The target was the bacterial regulatory protein RecX.

Target sequence: MTTSLYQQLLDRAFRLLARKARSAAELRAKLLERAPGEEALVERVLARVRELGYLNDEQLASDYATARLQLKPMGRRRLREELRRRLLPEDAIESALDHAYEQTDEDSLIARAVGRWVRLRGTPRTKADVKRLFDHLVRLGFDYERIRRAVREVSRVRWDEE

Starting nanobody, numbered sequentially along the chain: QVQLQESGGGLVQAGGSLRLSCAASGTISSLNAMGWYRQAPGKEREFVATIMVGDYTSYADSVKGRFTISRDNAKNTVYLQMNSLKPEDTAVYYCAVRRVNYGSEPYWGQGTQVTVSS

In silico complex, binder last:
Amino acid sequence: MTTSLYQQLLDRAFRLLARKARSAAELRAKLLERAPGEEALVERVLARVRELGYLNDEQLASDYATARLQLKPMGRRRLREELRRRLLPEDAIESALDHAYEQTDEDSLIARAVGRWVRLRGTPRTKADVKRLFDHLVRLGFDYERIRRAVREVSRVRWDEE
Amino acid sequence: QVQLQESGGGLVQAGGSLRLSCAASGTISSLNAMGWYRQAPGKEREFVATIMVGDYTSYADSVKGRFTISRDNAKNTVYLQMNSLKPEDTAVYYCAVRRVNYGSEPYWGQGTQVTVSS
Repeated sequence: MTTSLYQQLLDRAFRLLARKARSAAELRAKLLERAPGEEALVERVLARVRELGYLNDEQLASDYATARLQLKPMGRRRLREELRRRLLPEDAIESALDHAYEQTDEDSLIARAVGRWVRLRGTPRTKADVKRLFDHLVRLGFDYERIRRAVREVSRVRWDEE
Repeated sequence: QVQLQESGGGLVQAGGSLRLSCAASGTISSLNAMGWYRQAPGKEREFVATIMVGDYTSYADSVKGRFTISRDNAKNTVYLQMNSLKPEDTAVYYCAVRRVNYGSEPYWGQGTQVTVSS
């Protein structure tokens, strides 16, 4: 018995989803690897998978963003990049970011990041320490002015003492 | 809260068969993929089989043709029929349930021992 290419791709899509959640674009890429040039057929498969409720980019983006901020404080810029690596559409990404940062303000997240850094490396004592902390917070994707204020506050006693 | 209870493990000779069961209780309406993983001594936990609502299945290459996963939706129970067992199938088998379109870790059972002797 010969299984149609449509059914073969549908079976592959469900086997991929059975192992983990995927964005529509991630799944599309995997199916096109199997059947290069079959864009219309792959879109029919994706439509069926979506109809069954097994693809939801908005839900995936929201769940990822919420979980990531609980595990690691980071700024909007970096979280956007992580969501883009999951091949999520821009509207789903921006909605997920808006929701996540309504629940937790950036100053609170910076404070958590500074606290973690200080626990591991101690209060910054030199200009080199301050620069290392500053660069760390920039890599986490936080707003520059918020970083500058947070770094100044954590080192104020050391720098301002007379 | 989700609770998973595995049963059906035991000792069997090579070439024999076992049937594992996993009953899920609690709030499981959003959990639409159920499956089995196994962990042999000194090894990482590895995928064995999974089944989604609509009876779509996936199997590890090492068990294809020998193992069959199935489910009873009314009882929220998943089964793993293991035929033609080999000593390398010896492991603790864990039931797992998750939501297909959600990226979090599965809920895990406590495991059931399967031992296949020569």

All structures and binding changes described here were predicted by computation, not observed in experiments.

In the first round, the variant carrying Y56F, S58D and Y102G was predicted to be strongly affinity-enhancing. In the binder's CDR2, F56 kept the tyrosine's contact with target F14 and also reached R15. S58 had only grazed the target, whereas D58 lay against target R15 and formed a salt bridge with R19, placing a negative charge beside a basic stretch of helix.

In CDR3, Y102G removed a ring that had made little contact. Binder R99 now met target Q59 and formed a salt bridge with D63, while binder M52 lost contact with target L17. Better charge pairing may have driven the gain, but no single change could be credited. All three were carried forward in the parent sequence, the best design so far.

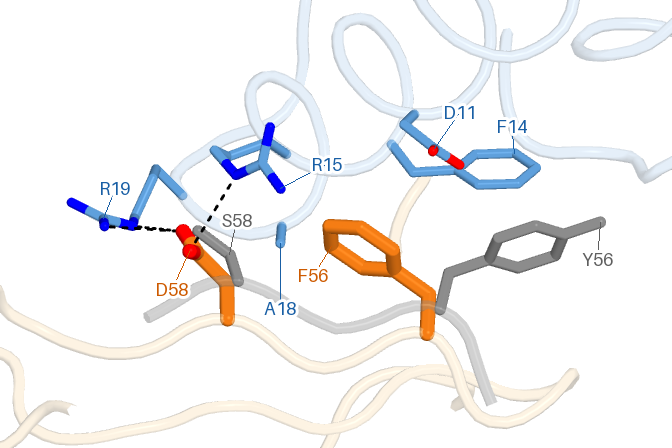
Y56F and S58D beside target F14, R15 and R19, with old side chains in gray, new ones in orange and target residues in blue. Here and below, any dashes link polar atoms that lie close in one sampled model; some don't hold up in repeat predictions, and the text doesn't count them.

The predicted binding outcome for R98I in round two, compared with the parent sequence, was a large loss. R98, in CDR3, had hydrogen-bonded to the backbone of target L17 and A18 and rested against K20. Isoleucine touched target A18, R19 and K20, but its side chain could donate no hydrogen bonds, and the salt bridge from binder R99 to target D63 also disappeared. Arginine probably suited this site because it could bond to the carbonyls left exposed at the end of a target helix.

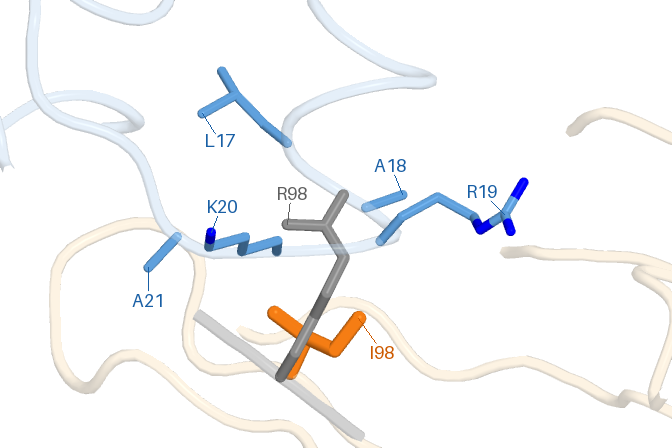
R98I near target L17, A18, R19 and K20, with the old binder laid onto the new pose.

A quick pass on R99T in round three suggested that it hurt predicted binding badly. Binder R99 had touched target Q59 and paired with D63, and a short, neutral threonine would be unlikely to do the same. The variant could not be placed reliably on the target, however, so this explanation remained an inference.

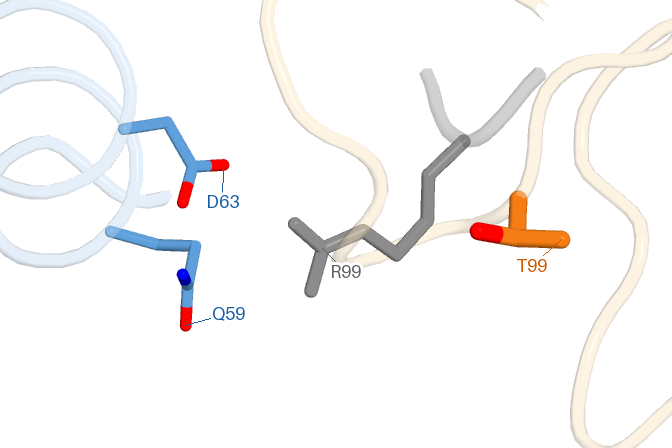
R99T near target Q59 and D63, with the variant laid onto the earlier design's pose.

Modeling suggested that, upon T50V, D58I and R98V in round four, the binder lost much of its affinity for the target. No dependable binding geometry emerged. Binder T50 had only brushed target A18, but the other two changes removed the charge that paired with target R19 and the group that bonded to the backbone of L17 and A18. Losing R98 was a likely contributor, given round two, though the effects could not be separated.

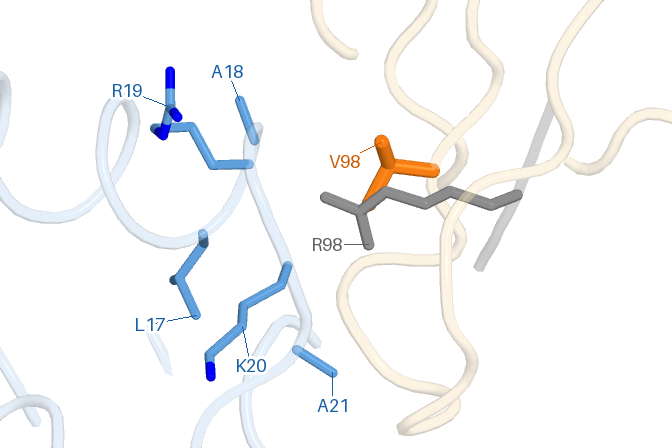
R98V beside the target segment from L17 to A21.

In round five, variant N101D was predicted to be affinity-preserving. Binder N101, in CDR3, had hydrogen-bonded to the backbone of target G53 and lain along the loop from G53 to N56. Aspartate, similar in shape but lacking the amide donor, lost its hold on target G53 and stayed against Y54, L55 and N56. The hydrogen bond therefore seemed dispensable. With nothing gained, the parent sequence was kept.

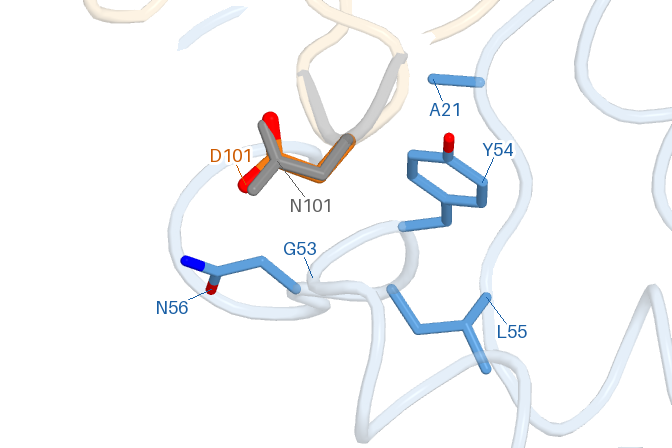
N101D beside target G53, Y54, L55 and N56.

For R98E in round six, the computed outcome against the parent sequence was a heavy loss, and the binder's placement was uncertain. Glutamate could not donate the hydrogen bonds that arginine had made to target L17 and A18, and its negative charge would be a poor match for backbone carbonyls. Neither a hydrophobic nor an acidic side chain had been able to stand in for R98.

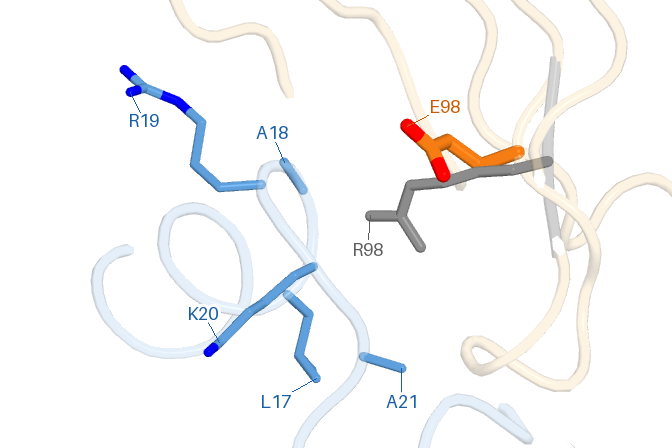
R98E near target L17, A18 and K20, with the variant laid onto the earlier design's pose.

At a glance, G103K in round seven seemed to hurt predicted binding. G103, in the binder's CDR3, had hydrogen-bonded through its backbone to target D63. Lysine kept that bond and added contacts with target L60 and Y64, but brought its positive charge close to target R86. Repulsion was one possible cost, and another was fitting any side chain into a loop that may have relied on glycine's flexibility.

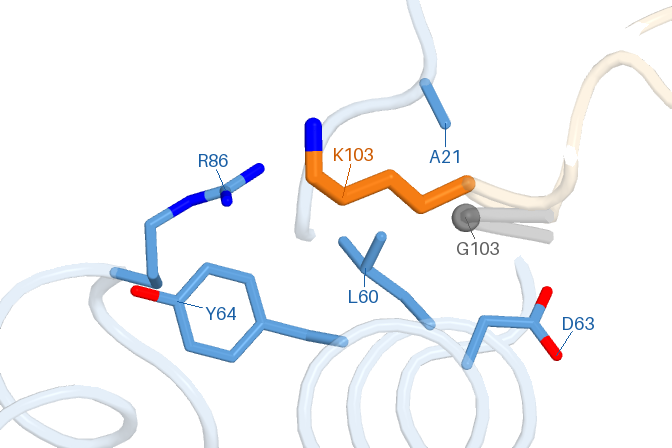
G103K among target L60, D63, Y64 and R86.

Modeling of round eight suggested that, with Y59F, N101P and S104A, the binder retained its affinity. Binder position 59 lost a faint contact with target R19. P101 followed the target loop from G53 to N56 without the hydrogen bond, and A104 only skimmed target D63, to which the S104 backbone had bonded. Binder N32 and A33 gained contacts with target Y54 and A18, respectively, perhaps in compensation.

Binder R99 also lost its contacts with target Q59 and D63, so the salt bridge alone seemed insufficient to explain the R99T result. The parent sequence stayed as it was.

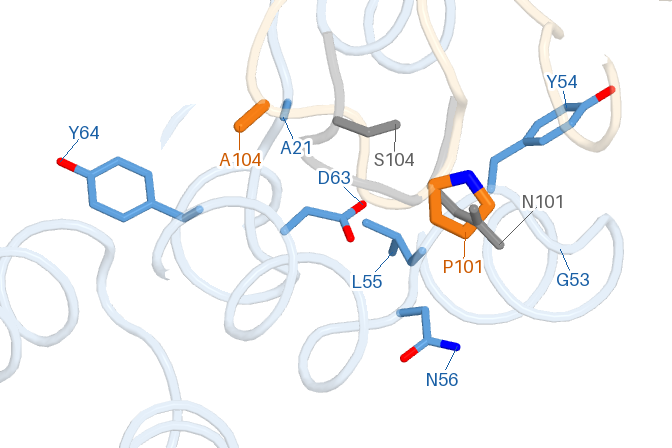
N101P and S104A with the target loop from G53 to N56 and target D63 and Y64.

Variant G103D, in round nine, was predicted to be affinity-lowering. Aspartate preserved the backbone bond to target D63, touched L60 and formed a salt bridge with R86, so the contacts did not explain the loss. Because both charges had fared worse, repulsion could not be the common cause. More plausibly, the loop favored glycine's small size or its unusual backbone freedom.

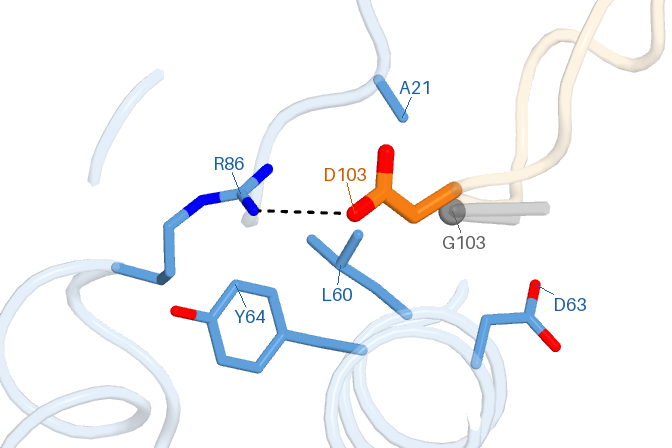
G103D among target L60, D63 and R86.

The modeled outcome for F56M, R98I and G103A in round ten, relative to the parent sequence, was a large loss. No trustworthy complex was obtained. The changes removed the ring that had lain against target F14 and R15, the arginine that had bonded to target L17 and A18, and the glycine beside target D63. R98I had been very damaging alone, so little could be learned about the other two.

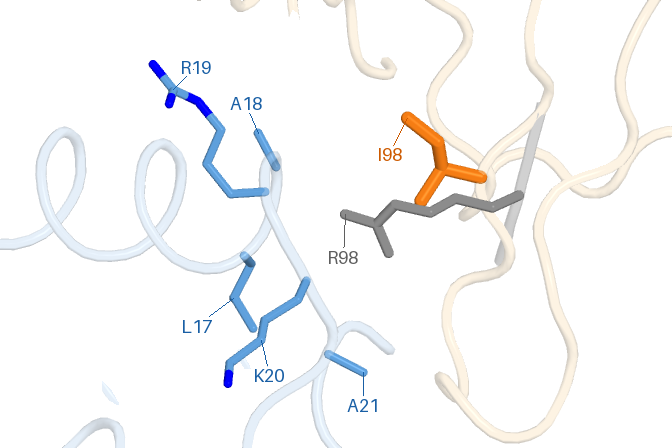
R98I near target L17, A18 and K20, with the variant laid onto the earlier design's pose.

A quick look at N32I, T50D and G103R in round eleven pointed to much weaker predicted binding. In CDR1, I32 reached target F14, L17, A18 and Y54, where asparagine had only grazed Y54. Binder D50 traded a light touch on target A18 for a salt bridge with R15.

The whole binder had shifted, however. R103 lacked the backbone bond to target D63, binder F47 left target R19, and binder M52 moved from target A18 and Y54 toward R15. The new contacts apparently did not repay the loss of the original arrangement.

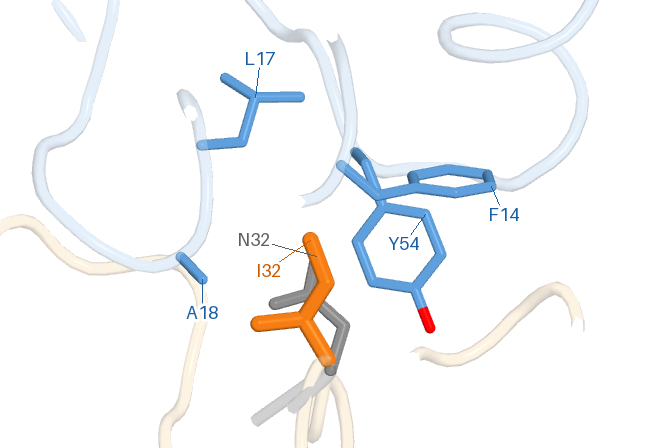
N32I near target F14, L17, A18 and Y54, with the old binder laid onto the new pose.

Modeling suggested that, upon F56L, R98G and G102D in round twelve, the binder's affinity fell sharply. Its position on the target was left unresolved. Glycine offered nothing to replace R98's bonds to the target backbone, which may have been enough to explain the loss. Any cost of leucine beside target F14, or of aspartate near the acidic target D63, could not be isolated.

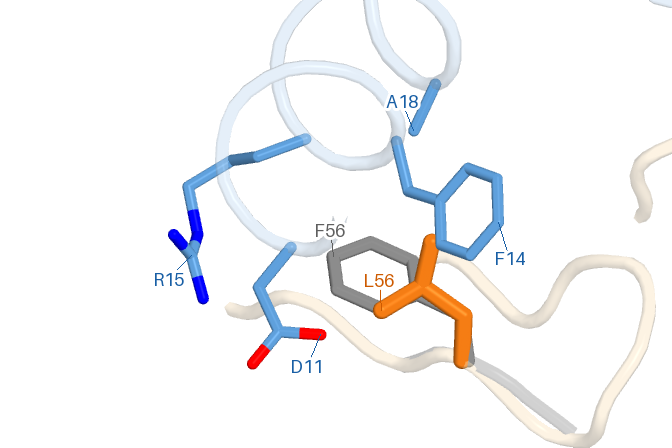
F56L near target D11, F14 and R15, with the variant laid onto the earlier design's pose.

In round thirteen, the variant combining F56P, D58W and R99I was predicted to be strongly affinity-lowering, and it too lacked a credible bound structure. It gave up the aromatic contact with target F14 and R15, along with the charges that had paired with target R19 and D63. Proline may also have strained the CDR2 backbone.

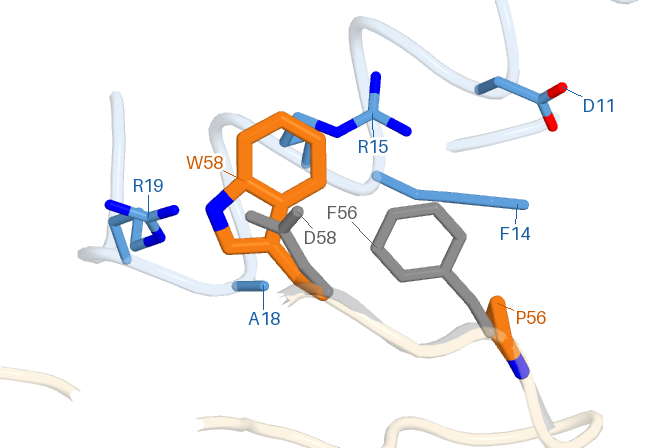
D58W and F56P near target F14, R15 and R19, with the variant laid onto the earlier design's pose.

For V53S, F56Y and G102Y in round fourteen, the predicted outcome against the parent sequence was a large loss. Binder S53 kept valine's backbone bond to target Y54, while Y56 held target F14 but lost R15. Y102 pressed against target Q59 and hydrogen-bonded to D63, yet neighboring binder N101 moved away from target G53, L55 and N56 toward L17, A21 and R22, as though the ring had displaced CDR3.

This round reversed two of the first round's changes while keeping D58. It hinted that F56, G102 or both mattered, although V53S could have contributed.

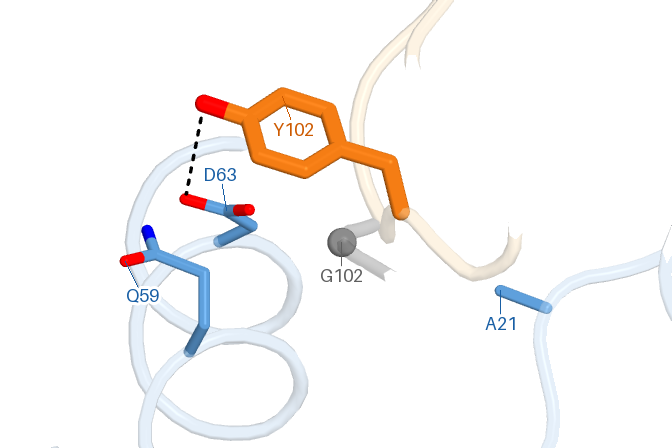
G102Y beside target A21, Q59 and D63.

On a quick pass, N101A in round fifteen seemed to help predicted binding. Alanine gave up the hydrogen bond to target G53 and the contact with N56 but stayed against Y54 and L55. In CDR1, S30 gained a backbone hydrogen bond to target Y54 and L31 met target G53, while binder R99 lost contact with target Q59.

Aspartate, and proline in a combined variant, had shed the same hydrogen bond without a gain. The benefit may therefore have come from alanine's smaller size letting CDR1 approach the target loop. N101A joined the parent sequence.

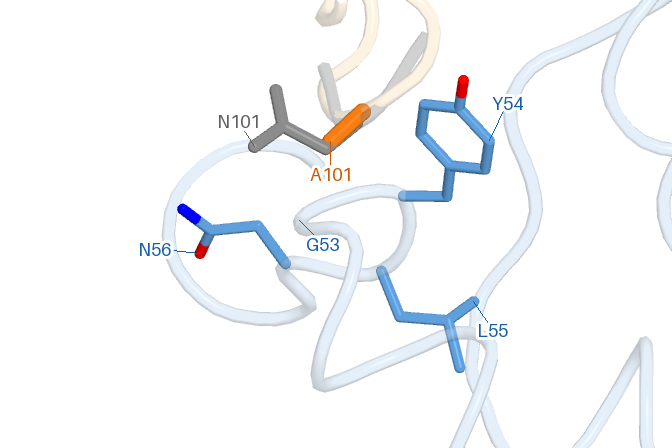
N101A beside target G53, Y54, L55 and N56.

Modeling suggested that, upon S104T in round sixteen, the binder kept about the affinity of the new parent sequence. Threonine lay against target D63 and Y64, but the backbone bonds from binder positions 103 and 104 to D63 were lost. Added packing may have roughly offset the lost hydrogen bonding, and the change was not kept.

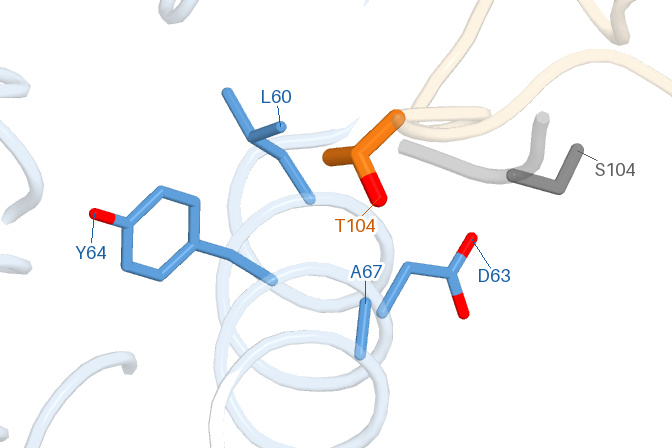
S104T among target L60, D63, Y64 and A67.

The best design overall carried Y56F, S58D, N101A and Y102G. It was predicted to bind far better than the starting nanobody, with moderate confidence in the modeled interface.

Final sequence: QVQLQESGGGLVQAGGSLRLSCAASGTISSLNAMGWYRQAPGKEREFVATIMVGDFTDYADSVKGRFTISRDNAKNTVYLQMNSLKPEDTAVYYCAVRRVAGGSEPYWGQGTQVTVSS

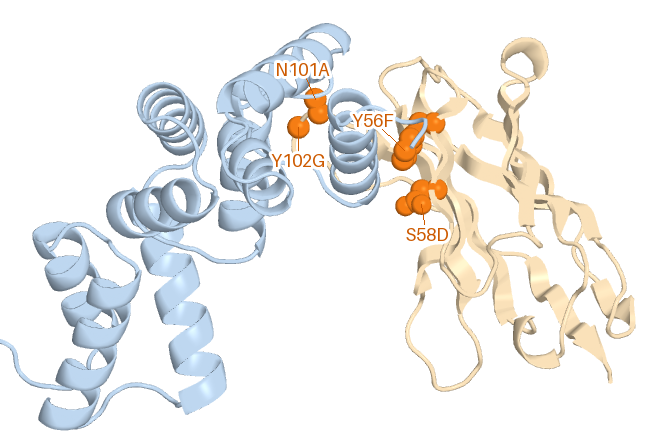
The final complex, with the target in pale blue, the binder in pale orange and side chains that differ from the start as orange spheres.

Most clearly, the predictions favored arginine at binder position 98, bonded to the backbone of target L17 and A18. Every variant that replaced it fared far worse. Along the same target helix, they favored phenylalanine at binder 56, against target D11, F14 and R15, and aspartate at binder 58, although neither was tested alone. The aspartate paired with target R19 earlier and with R15 in the final model. Binder F47, T50 and M52 completed this surface.

In CDR3, the predictions favored keeping R99, though its contacts varied, and following V100 with small residues. Alanine suited binder 101, against target Y54 and L55, with V100 and CDR1 meeting the same loop. Glycine was preferred at 103 and, less certainly, at 102, with the backbones of binder G103 and S104 bonded to target D63. The predictions argued against either charge at 103, against stripping the charged side chains from 58, 98 and 99, and against gaining contacts at the price of shifting the whole binder.